The starting design was a 73-residue minibinder with three helices and a short strand, set against an IPT/TIG domain-containing protein from unclassified Acidobacteriota.

Target sequence: MRLRLLLLTVTALLTASLTWGQASPRVTGVEPSSGKADSDVTVTGENLGKESVSNVFLSDDATDYKATVVEQTAAKVVAKVPKVKAGSYNVSIQVGNNIFIQPVRFTVQE

Starting binder: SEREEMLRNMRETMERAMRAQRRNGKKGRQYQVQPSEEVSQQELEGLLRYVLDKYNDDNYFFFLFFLFFFFFQ

Folding the sequences together gives this model.
Amino acid sequence: MRLRLLLLTVTALLTASLTWGQASPRVTGVEPSSGKADSDVTVTGENLGKESVSNVFLSDDATDYKATVVEQTAAKVVAKVPKVKAGSYNVSIQVGNNIFIQPVRFTVQE
Amino acid sequence: SEREEMLRNMRETMERAMRAQRRNGKKGRQYQVQPSEEVSQQELEGLLRYVLDKYNDDNYFFFLFFLFFFFFQ
Repeated sequence: MRLRLLLLTVTALLTASLTWGQASPRVTGVEPSSGKADSDVTVTGENLGKESVSNVFLSDDATDYKATVVEQTAAKVVAKVPKVKAGSYNVSIQVGNNIFIQPVRFTVQE
Repeated sequence: SEREEMLRNMRETMERAMRAQRRNGKKGRQYQVQPSEEVSQQELEGLLRYVLDKYNDDNYFFFLFFLFFFFFQ
């Protein structure tokens, strides 16, 4: 019962929002796609400026690891890879009190 | 195939977000997923159903509503 009600509610809200066309922060890619801790990575996307995005993270299943922002514009953020274990991470951005996990991955190398 | 890999990536991203929400959501932090532009509405609904069914999570309601803001970008 509750799942069906939630799905109906989501569907109704999606329909109502068709009139909202607004830009929101979005990551489209990273370059390079892999690198070592303390190396620079360029995160490309839309609306990534300081007025919208306050932090960039590399996220694993347990933790969001803050990357040190070196340069930030609406089209890109250059950040320093945090000192974390080698592995595959998702790029995440913080907008206000929300963490937006992007479907873009970065591999930290040993 | 390329589409299967994209959908798998989207599913894994959503699962990571759900696990993060369970771990850190009560600390005043809200986790959201930015869907890829290539994911159709029907595909997104299917992925969301799969993730919600797999994770019996008390925060799934907020997760559903947030995907709403990013689905129509």

The binder's first helix lay across the target's strands and neighbouring loops. Its Asn9 and Glu12 met target Arg105, its Thr13 and Ala17 rested on target Ile101, and its Arg16 and Arg19 formed salt bridges with target Asp61. Binder Gln30, Gln32 and Gln34 paired backbone to backbone with target Asn97, Ile99 and Ile101, while the third helix added hydrophobic contacts. All structures here were generated computationally, and all binding effects were predicted from them rather than measured.

## Design 1

Predicted binding strength for the R19A+Y31R variant was far lower than for the starting design, which remained the running best. Binder Arg19 had paired with target Asp61, and binder Tyr31 had hydrogen-bonded to target Asp64 while covering Ile99 and Ile101. The variant could not be placed reliably. Alanine cannot form a salt bridge and arginine lacks a ring to lay over isoleucines, so either swap may have been costly.

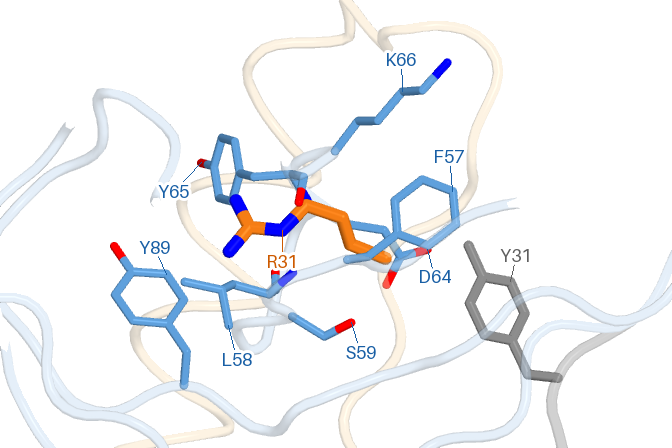
Y31R overlaid on the earlier pose near target Phe57, Ser59 and Asp64, with the old side chain gray, the new one orange and target residues blue. Each close-up shows one of several predicted models, with close polar atoms joined by dashes; a bond that most other predictions lack is treated as absent in the text.

## Design 2

Carrying R19L+E37P, the modelled complex appeared more stable than the running best, and both swaps were kept. Binder Leu19 lay against target Asp61 in place of a salt bridge. Binder Pro37 only grazed target Arg26, giving up another salt bridge, and the pose shifted. Proline may have stiffened the loop or relieved repulsion between the binder's own Glu37 and Glu46, but neither swap was tested alone.

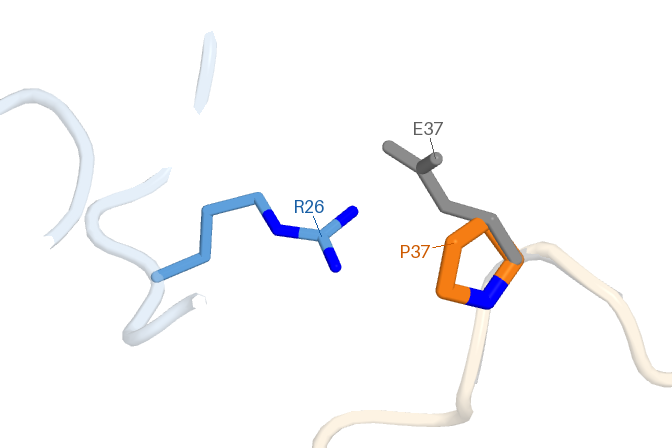
E37P beside target Arg26, with the old binder overlaid on the new pose.

## Design 3

R23Y+F66Q amounted to a large downgrade to predicted binding and was dropped. Binder Arg23 had leaned on target Ala62, whereas Phe66, in the third helix, had no lasting target contact. No dependable arrangement emerged. A rigid ring may have suited that target loop less well than flexible arginine, though an effect on the binder's fold was also possible.

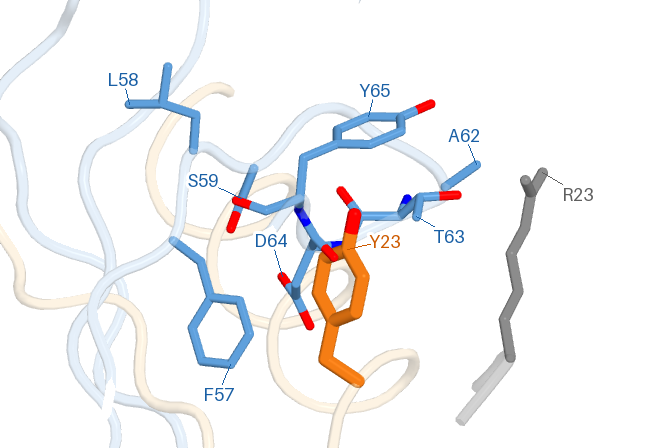
R23Y overlaid on the earlier pose near target Ala62, Thr63 and Asp64.

## Design 4

Following R16K+A17M+F65M, the binder was predicted to bind much more weakly, so the running best stood. Binder Arg16 had hydrogen-bonded to target Asn90 and the Ser59 backbone while pairing with Asp61. Binder Ala17 had brushed target Ile101, and binder Phe65 had no regular partner. The variant's placement was uncertain. Lysine keeps the charge but lacks arginine's fan of hydrogen-bond donors, and methionine may have crowded position 17.

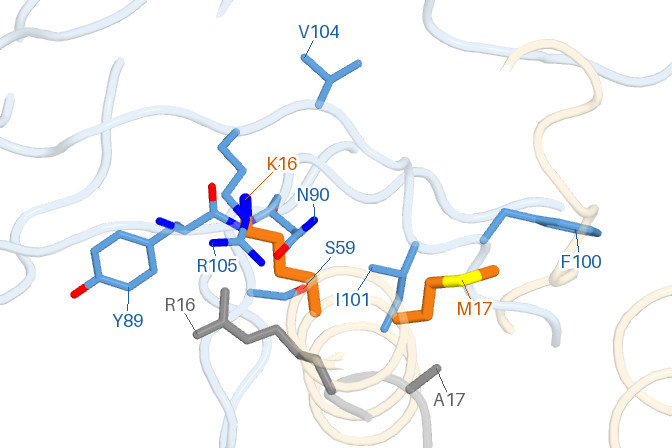
R16K+A17M overlaid on the earlier pose near target Ser59, Asn90 and Ile101.

## Design 5

In comparison to the running best, the binder carrying F62W+F71R showed essentially no change in predicted affinity, and the swaps were not kept. Neither third-helix position engaged the target consistently before or after, which probably explained why a larger ring and a new charge were tolerated.

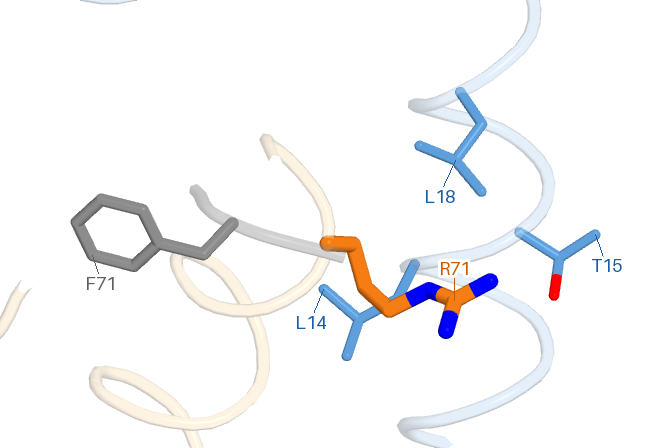
F71R near target Leu14, Thr15 and Leu18, with the old binder overlaid on the new pose.

## Design 6

Computed binding strength for A17D+P37M+F62W fell far below the running best, and the variant was discarded. It found no convincing position on the target. Binder Ala17 and Pro37 had lightly touched target Ile101 and Arg26, respectively. Since F62W had been tolerated in design 5, suspicion fell on placing a carboxylate beside a hydrophobic isoleucine, or on losing proline's restraint of the loop.

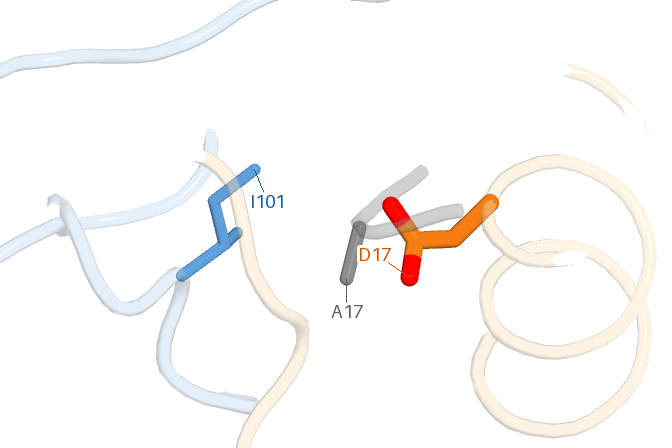
A17D beside target Ile101.

## Design 7

With F61Y+F65A, the modelled complex appeared about as stable as the running best, which was retained. Neither third-helix site held a steady target contact in either form. Elsewhere, binder Arg16 stopped resting on target Ser59 and binder Gln32 lost its hydrogen bond to target Asn98, apparently at little cost.

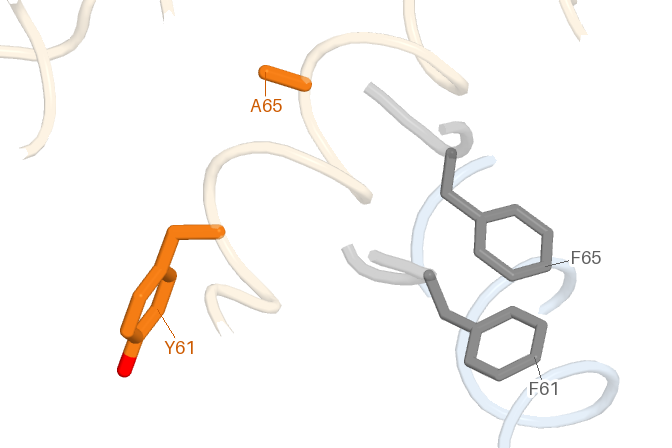
F61Y+F65A with the old binder overlaid on the new pose and no target residue close enough to draw.

## Design 8

Q41K+F65K was a predicted upgrade to binding, and this design became the running best. Binder positions 41 and 65, in the second and third helices, made no persistent target contact before or after, so the contacts did not explain the gain. Lysine may simply have suited these sites better if they faced solvent.

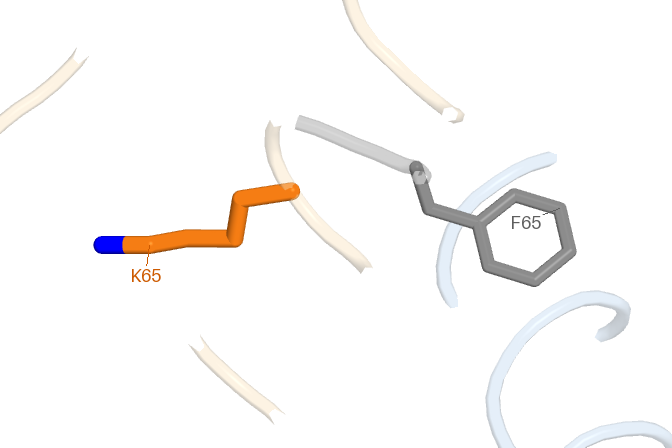
F65K with the old binder overlaid on the new pose and no target residue within drawing range.

## Design 9

After R16S+L64F, the binder was expected to bind far more weakly, and neither swap survived. Binder Arg16 had linked target Asp61, Asn90 and the backbones of Ser59 and Ser88, while binder Leu64 had sat against target Leu6 and Thr9. The new interface could not be modelled with confidence. Serine was probably too short to span arginine's network, although the bulkier Phe64 could also have contributed.

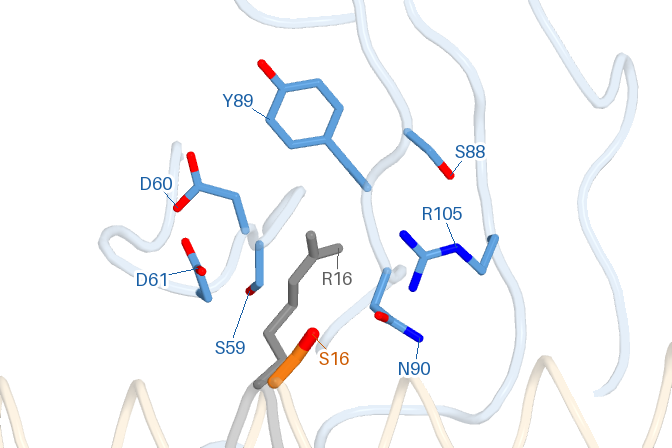
R16S among target Ser59, Asp61, Ser88 and Asn90.

## Design 10

Against the running best, N9D+E12R+Y31E showed a large loss of predicted affinity and was set aside. Binder Asn9 had hydrogen-bonded to target Arg105 and the Pro103 backbone, and binder Glu12 had formed a salt bridge with that same arginine. With no trustworthy pose, charge offered only a plausible reason: Arg12 would face target Arg105, and Glu31 would face target Asp64 while giving up tyrosine's hydrophobic contacts.

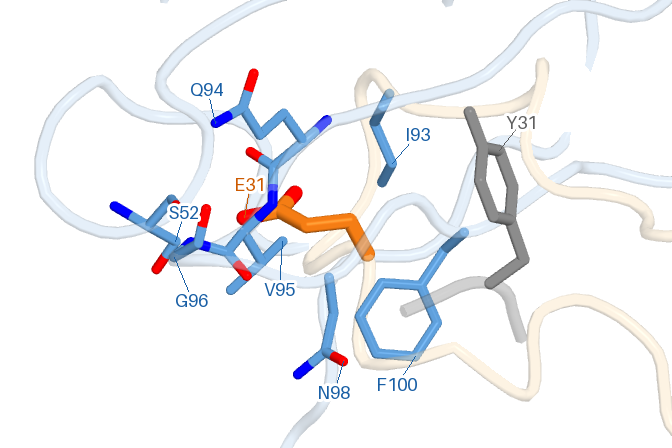
Y31E overlaid on the earlier pose near target Val95, Asn98 and Phe100.

## Design 11

Predicted binding strength for N9H+R16Y+Q30Y was much lower than for the running best, which stayed in place. All three binder sites had made hydrogen bonds, Gln30 through its backbone to target Asn97 and Ile99, and the variant had no well-defined binding mode. Backbone bonds can survive a swap, but rings at positions 9 and 16 were unlikely to reproduce the polar geometry of asparagine and arginine.

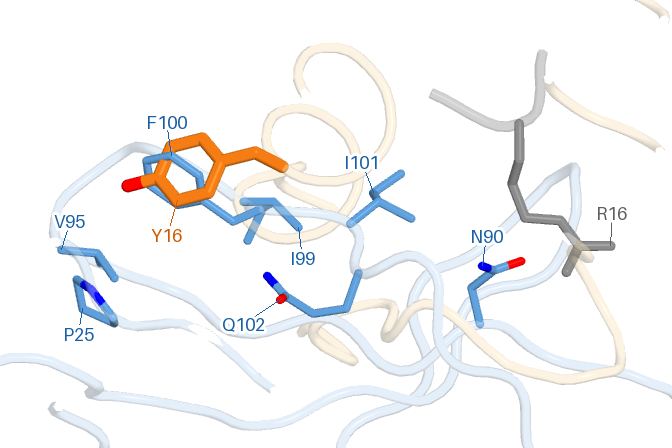
R16Y overlaid on the earlier pose near target Asn90, Ile99 and Ile101.

## Design 12

Carrying Q30R+P35Q, the computed complex appeared far less stable than the running best, and the pair was dropped. Binder Arg30 preserved the backbone bonds to target Asn97 and Ile99. Binder position 35 traded a glancing contact with target Pro103 for one with Arg26, and binder Met10 settled against Pro103. These small changes did not account for the loss, though removing proline may have loosened the loop.

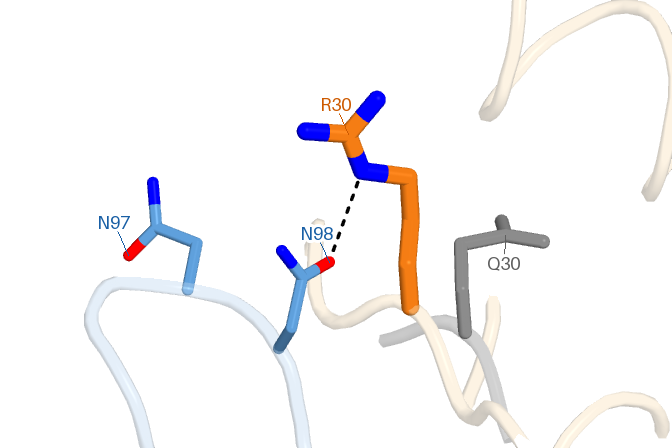
Q30R beside target Asn97 and Asn98.

## Design 13

P37D+L64M+F68V counted as a downgrade to predicted binding and was not kept. Binder Asp37 restored a salt bridge with target Arg26, and binder position 64 moved from target Leu6 and Thr9 to Val10. Binder Val68 lost phenylalanine's contacts with target Leu13 and Ser17. Among other changes, binder Arg29 lost its salt bridge to target Asp64 and binder Phe69 left target Phe100. These losses may have outweighed the recovered charge pair.

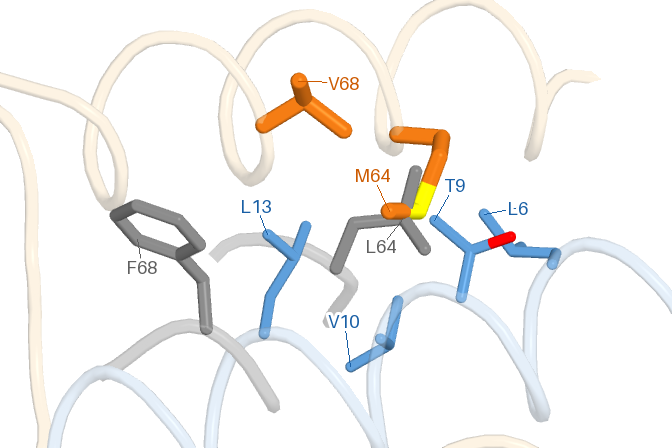
L64M+F68V near target Leu6, Thr9, Val10 and Leu13, with the old binder overlaid on the new pose.

## Design 14

Following A17W+D57W, the binder was predicted to hold the target much more weakly, leaving the running best unchanged. Binder Ala17 had just reached target Ile101, and Asp57, in a binder loop, had no stable target partner. The variant could not be positioned reliably. As in designs 4 and 6, a larger residue at 17 may have lacked room, though it never came alone.

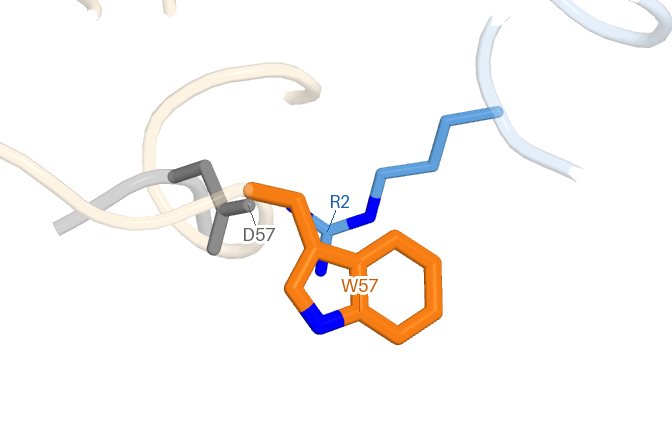
D57W overlaid on the earlier pose near target Arg2.

## Design 15

Compared with the running best, the binder carrying A20L+S36D+Y50E showed a large gain in predicted affinity, and all three swaps were carried forward. Where binder Ala20 had only skimmed target Asp61, Leu20 nestled against Asp61, Ala62, Thr63 and Ile101. Binder Asn24 gained a hydrogen bond to the target Ala62 backbone, although binder Gln30 lost its bond to target Asn97 and binder Arg16 no longer rested on target Ser59.

Binder position 36 still only grazed target Pro103, and position 50 still had no steady contact. Leucine filling the space between the target's loop and strand was therefore the likeliest explanation, but its effect was not isolated.

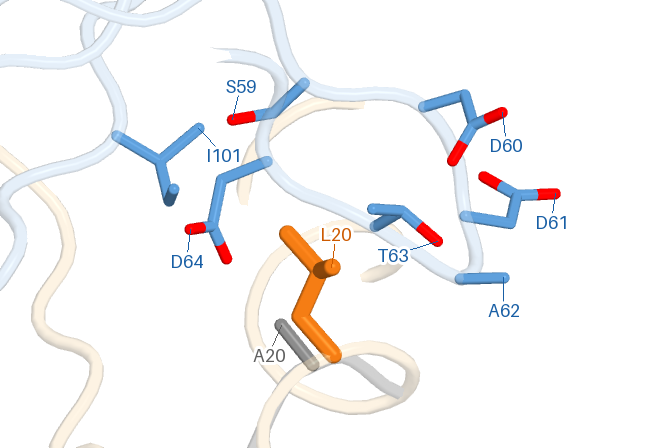
A20L among target Asp61, Ala62, Thr63 and Ile101.

## Design 16

Modelled binding strength for L19Y+L20Y was far lower than for the running best, so both leucines stayed. Binder Tyr19 still lay on target Asp61, while Tyr20 reached further, hydrogen-bonding to the backbones of target Asp60 and Thr63. Contacts also formed elsewhere, notably with target Asn97. However, binder Ala17 lost target Ile101, and binder Arg23 and Asn24 lost target Ala62. The rings may have propped the helix away, gaining contacts at their neighbours' expense.

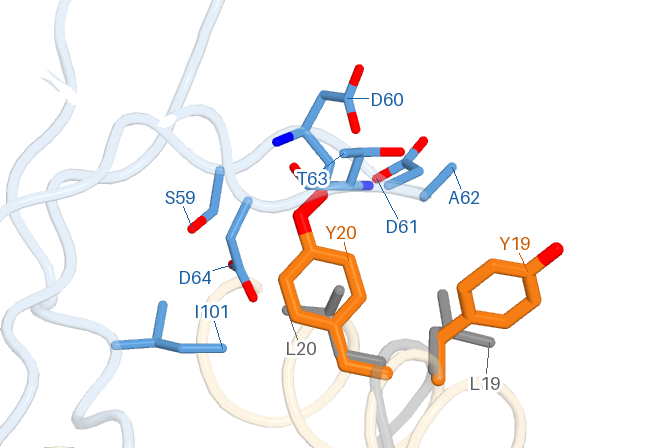
L19Y+L20Y near target Asp60, Asp61, Thr63 and Ile101, with the old binder overlaid on the new pose.

## Design 17

With E38G+F69N, the predicted complex appeared about as stable as the running best, and neither swap was adopted. Binder loop position 38 had no consistent target contact either way. Binder Phe69 had packed against target Phe100, which Asn69 scarcely reached, while binder Gln34 picked up target Pro103. The aromatic contact thus seemed dispensable, or its loss was offset.

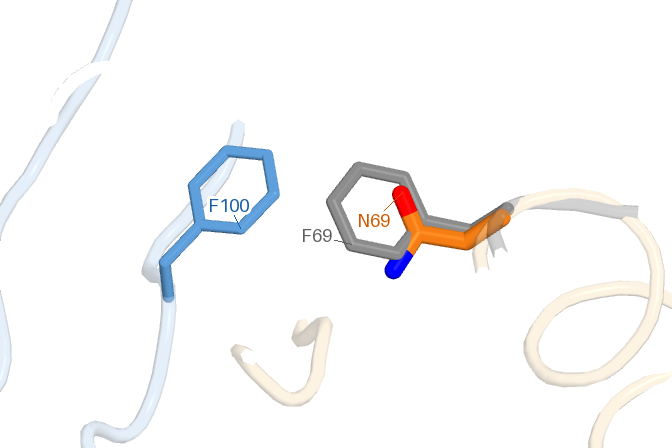
F69N beside target Phe100.

## Design 18

M6R+K26E was roughly neutral for predicted binding and was left behind. Binder position 6, in the first helix, and position 26, in the following loop, had no lasting target partners before or after, which probably let them accept new charges. Binder Pro37 lost its contact with target Arg26 without evident penalty.

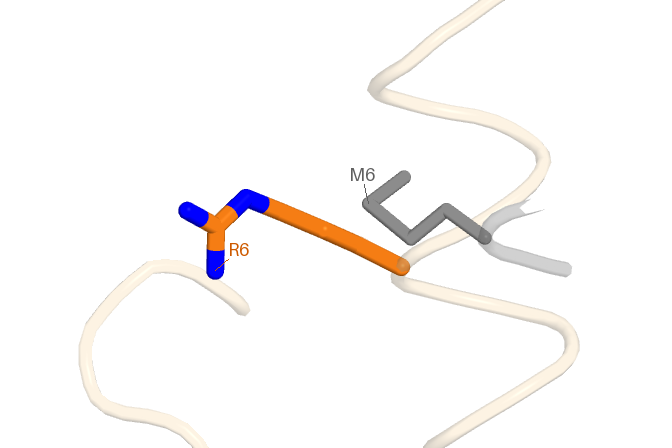
M6R, with no target residue near enough to draw.

## Design 19

After N9V+F69N, the binder was expected to bind far more weakly, and the running best stood. Binder Val9 could not replace asparagine's hydrogen bonds to target Arg105 and the Pro103 backbone. The pose shifted, and binder Thr13, Arg16 and Ala17 lost their packing against target Pro103, Asn90 and Ile101, respectively. Because F69N had been tolerated in design 17, the probable cause was the loss of Asn9 as an anchor for the helix.

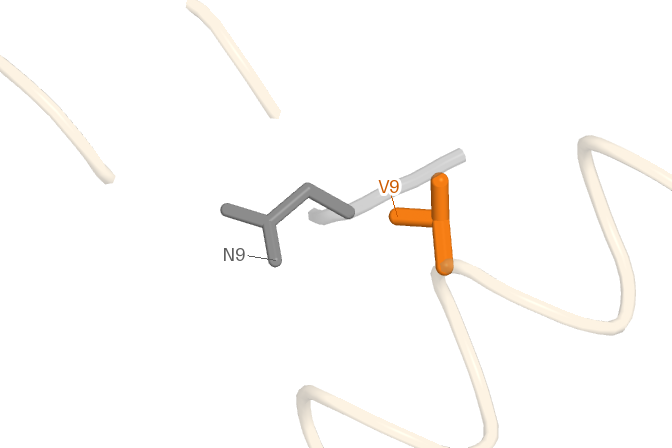
N9V with the old binder overlaid on the new pose and no target residue close enough to show.

## The resulting binder

The overall best was design 15, which carried R19L+A20L+S36D+E37P+Q41K+Y50E+F65K relative to the start. Its interface was confidently modelled, and its predicted binding was far stronger than the starting design's.

Final binder: SEREEMLRNMRETMERAMLLQRRNGKKGRQYQVQPDPEVSKQELEGLLREVLDKYNDDNYFFFLKFLFFFFFQ

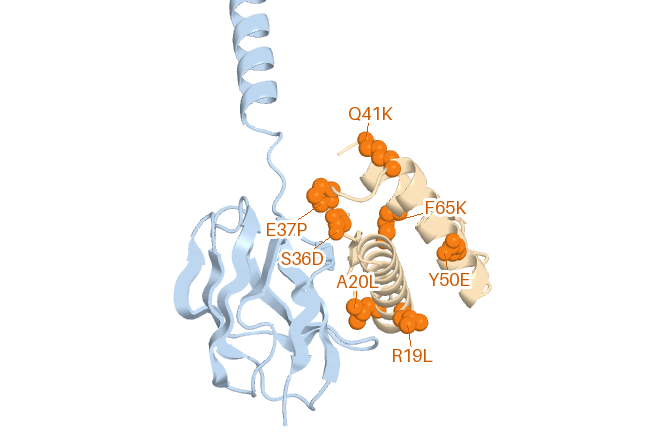
The whole final complex, with the target pale blue, the binder pale orange and side chains that differ from the start as orange spheres.

## What this target wants

The predictions favored a helix held by precise polar contacts: binder Asn9 bonding to target Pro103 and Arg105, binder Glu12 pairing with Arg105, and binder Arg16 linking target Ser59, Asp61, Ser88 and Asn90. Around target Ile101 they favored a close fit, with binder Thr13, a small Ala17 and a medium-sized hydrophobic Leu20, supported by Leu19 against target Asp61. Alongside, binder Gln30, Gln32 and Gln34 supplied backbone pairing, and the ring of binder Tyr31 covered target Ile99 and Ile101 while its hydroxyl could bond to Asp64.

Designs fared poorly in the predictions when they replaced binder Asn9, Arg16, Arg23, Tyr31 or Pro35, enlarged Ala17, put tyrosines at 19 and 20, or set like charges opposite target Arg105 and Asp64. Since swaps always came in groups, each of these preferences remained an inference. Several sites outside the interface, including binder positions 6, 26, 61 and 71, tolerated change. Overall, the predictions favored preserving the polar anchors and filling the neighbouring space snugly over simply adding salt bridges or bulk.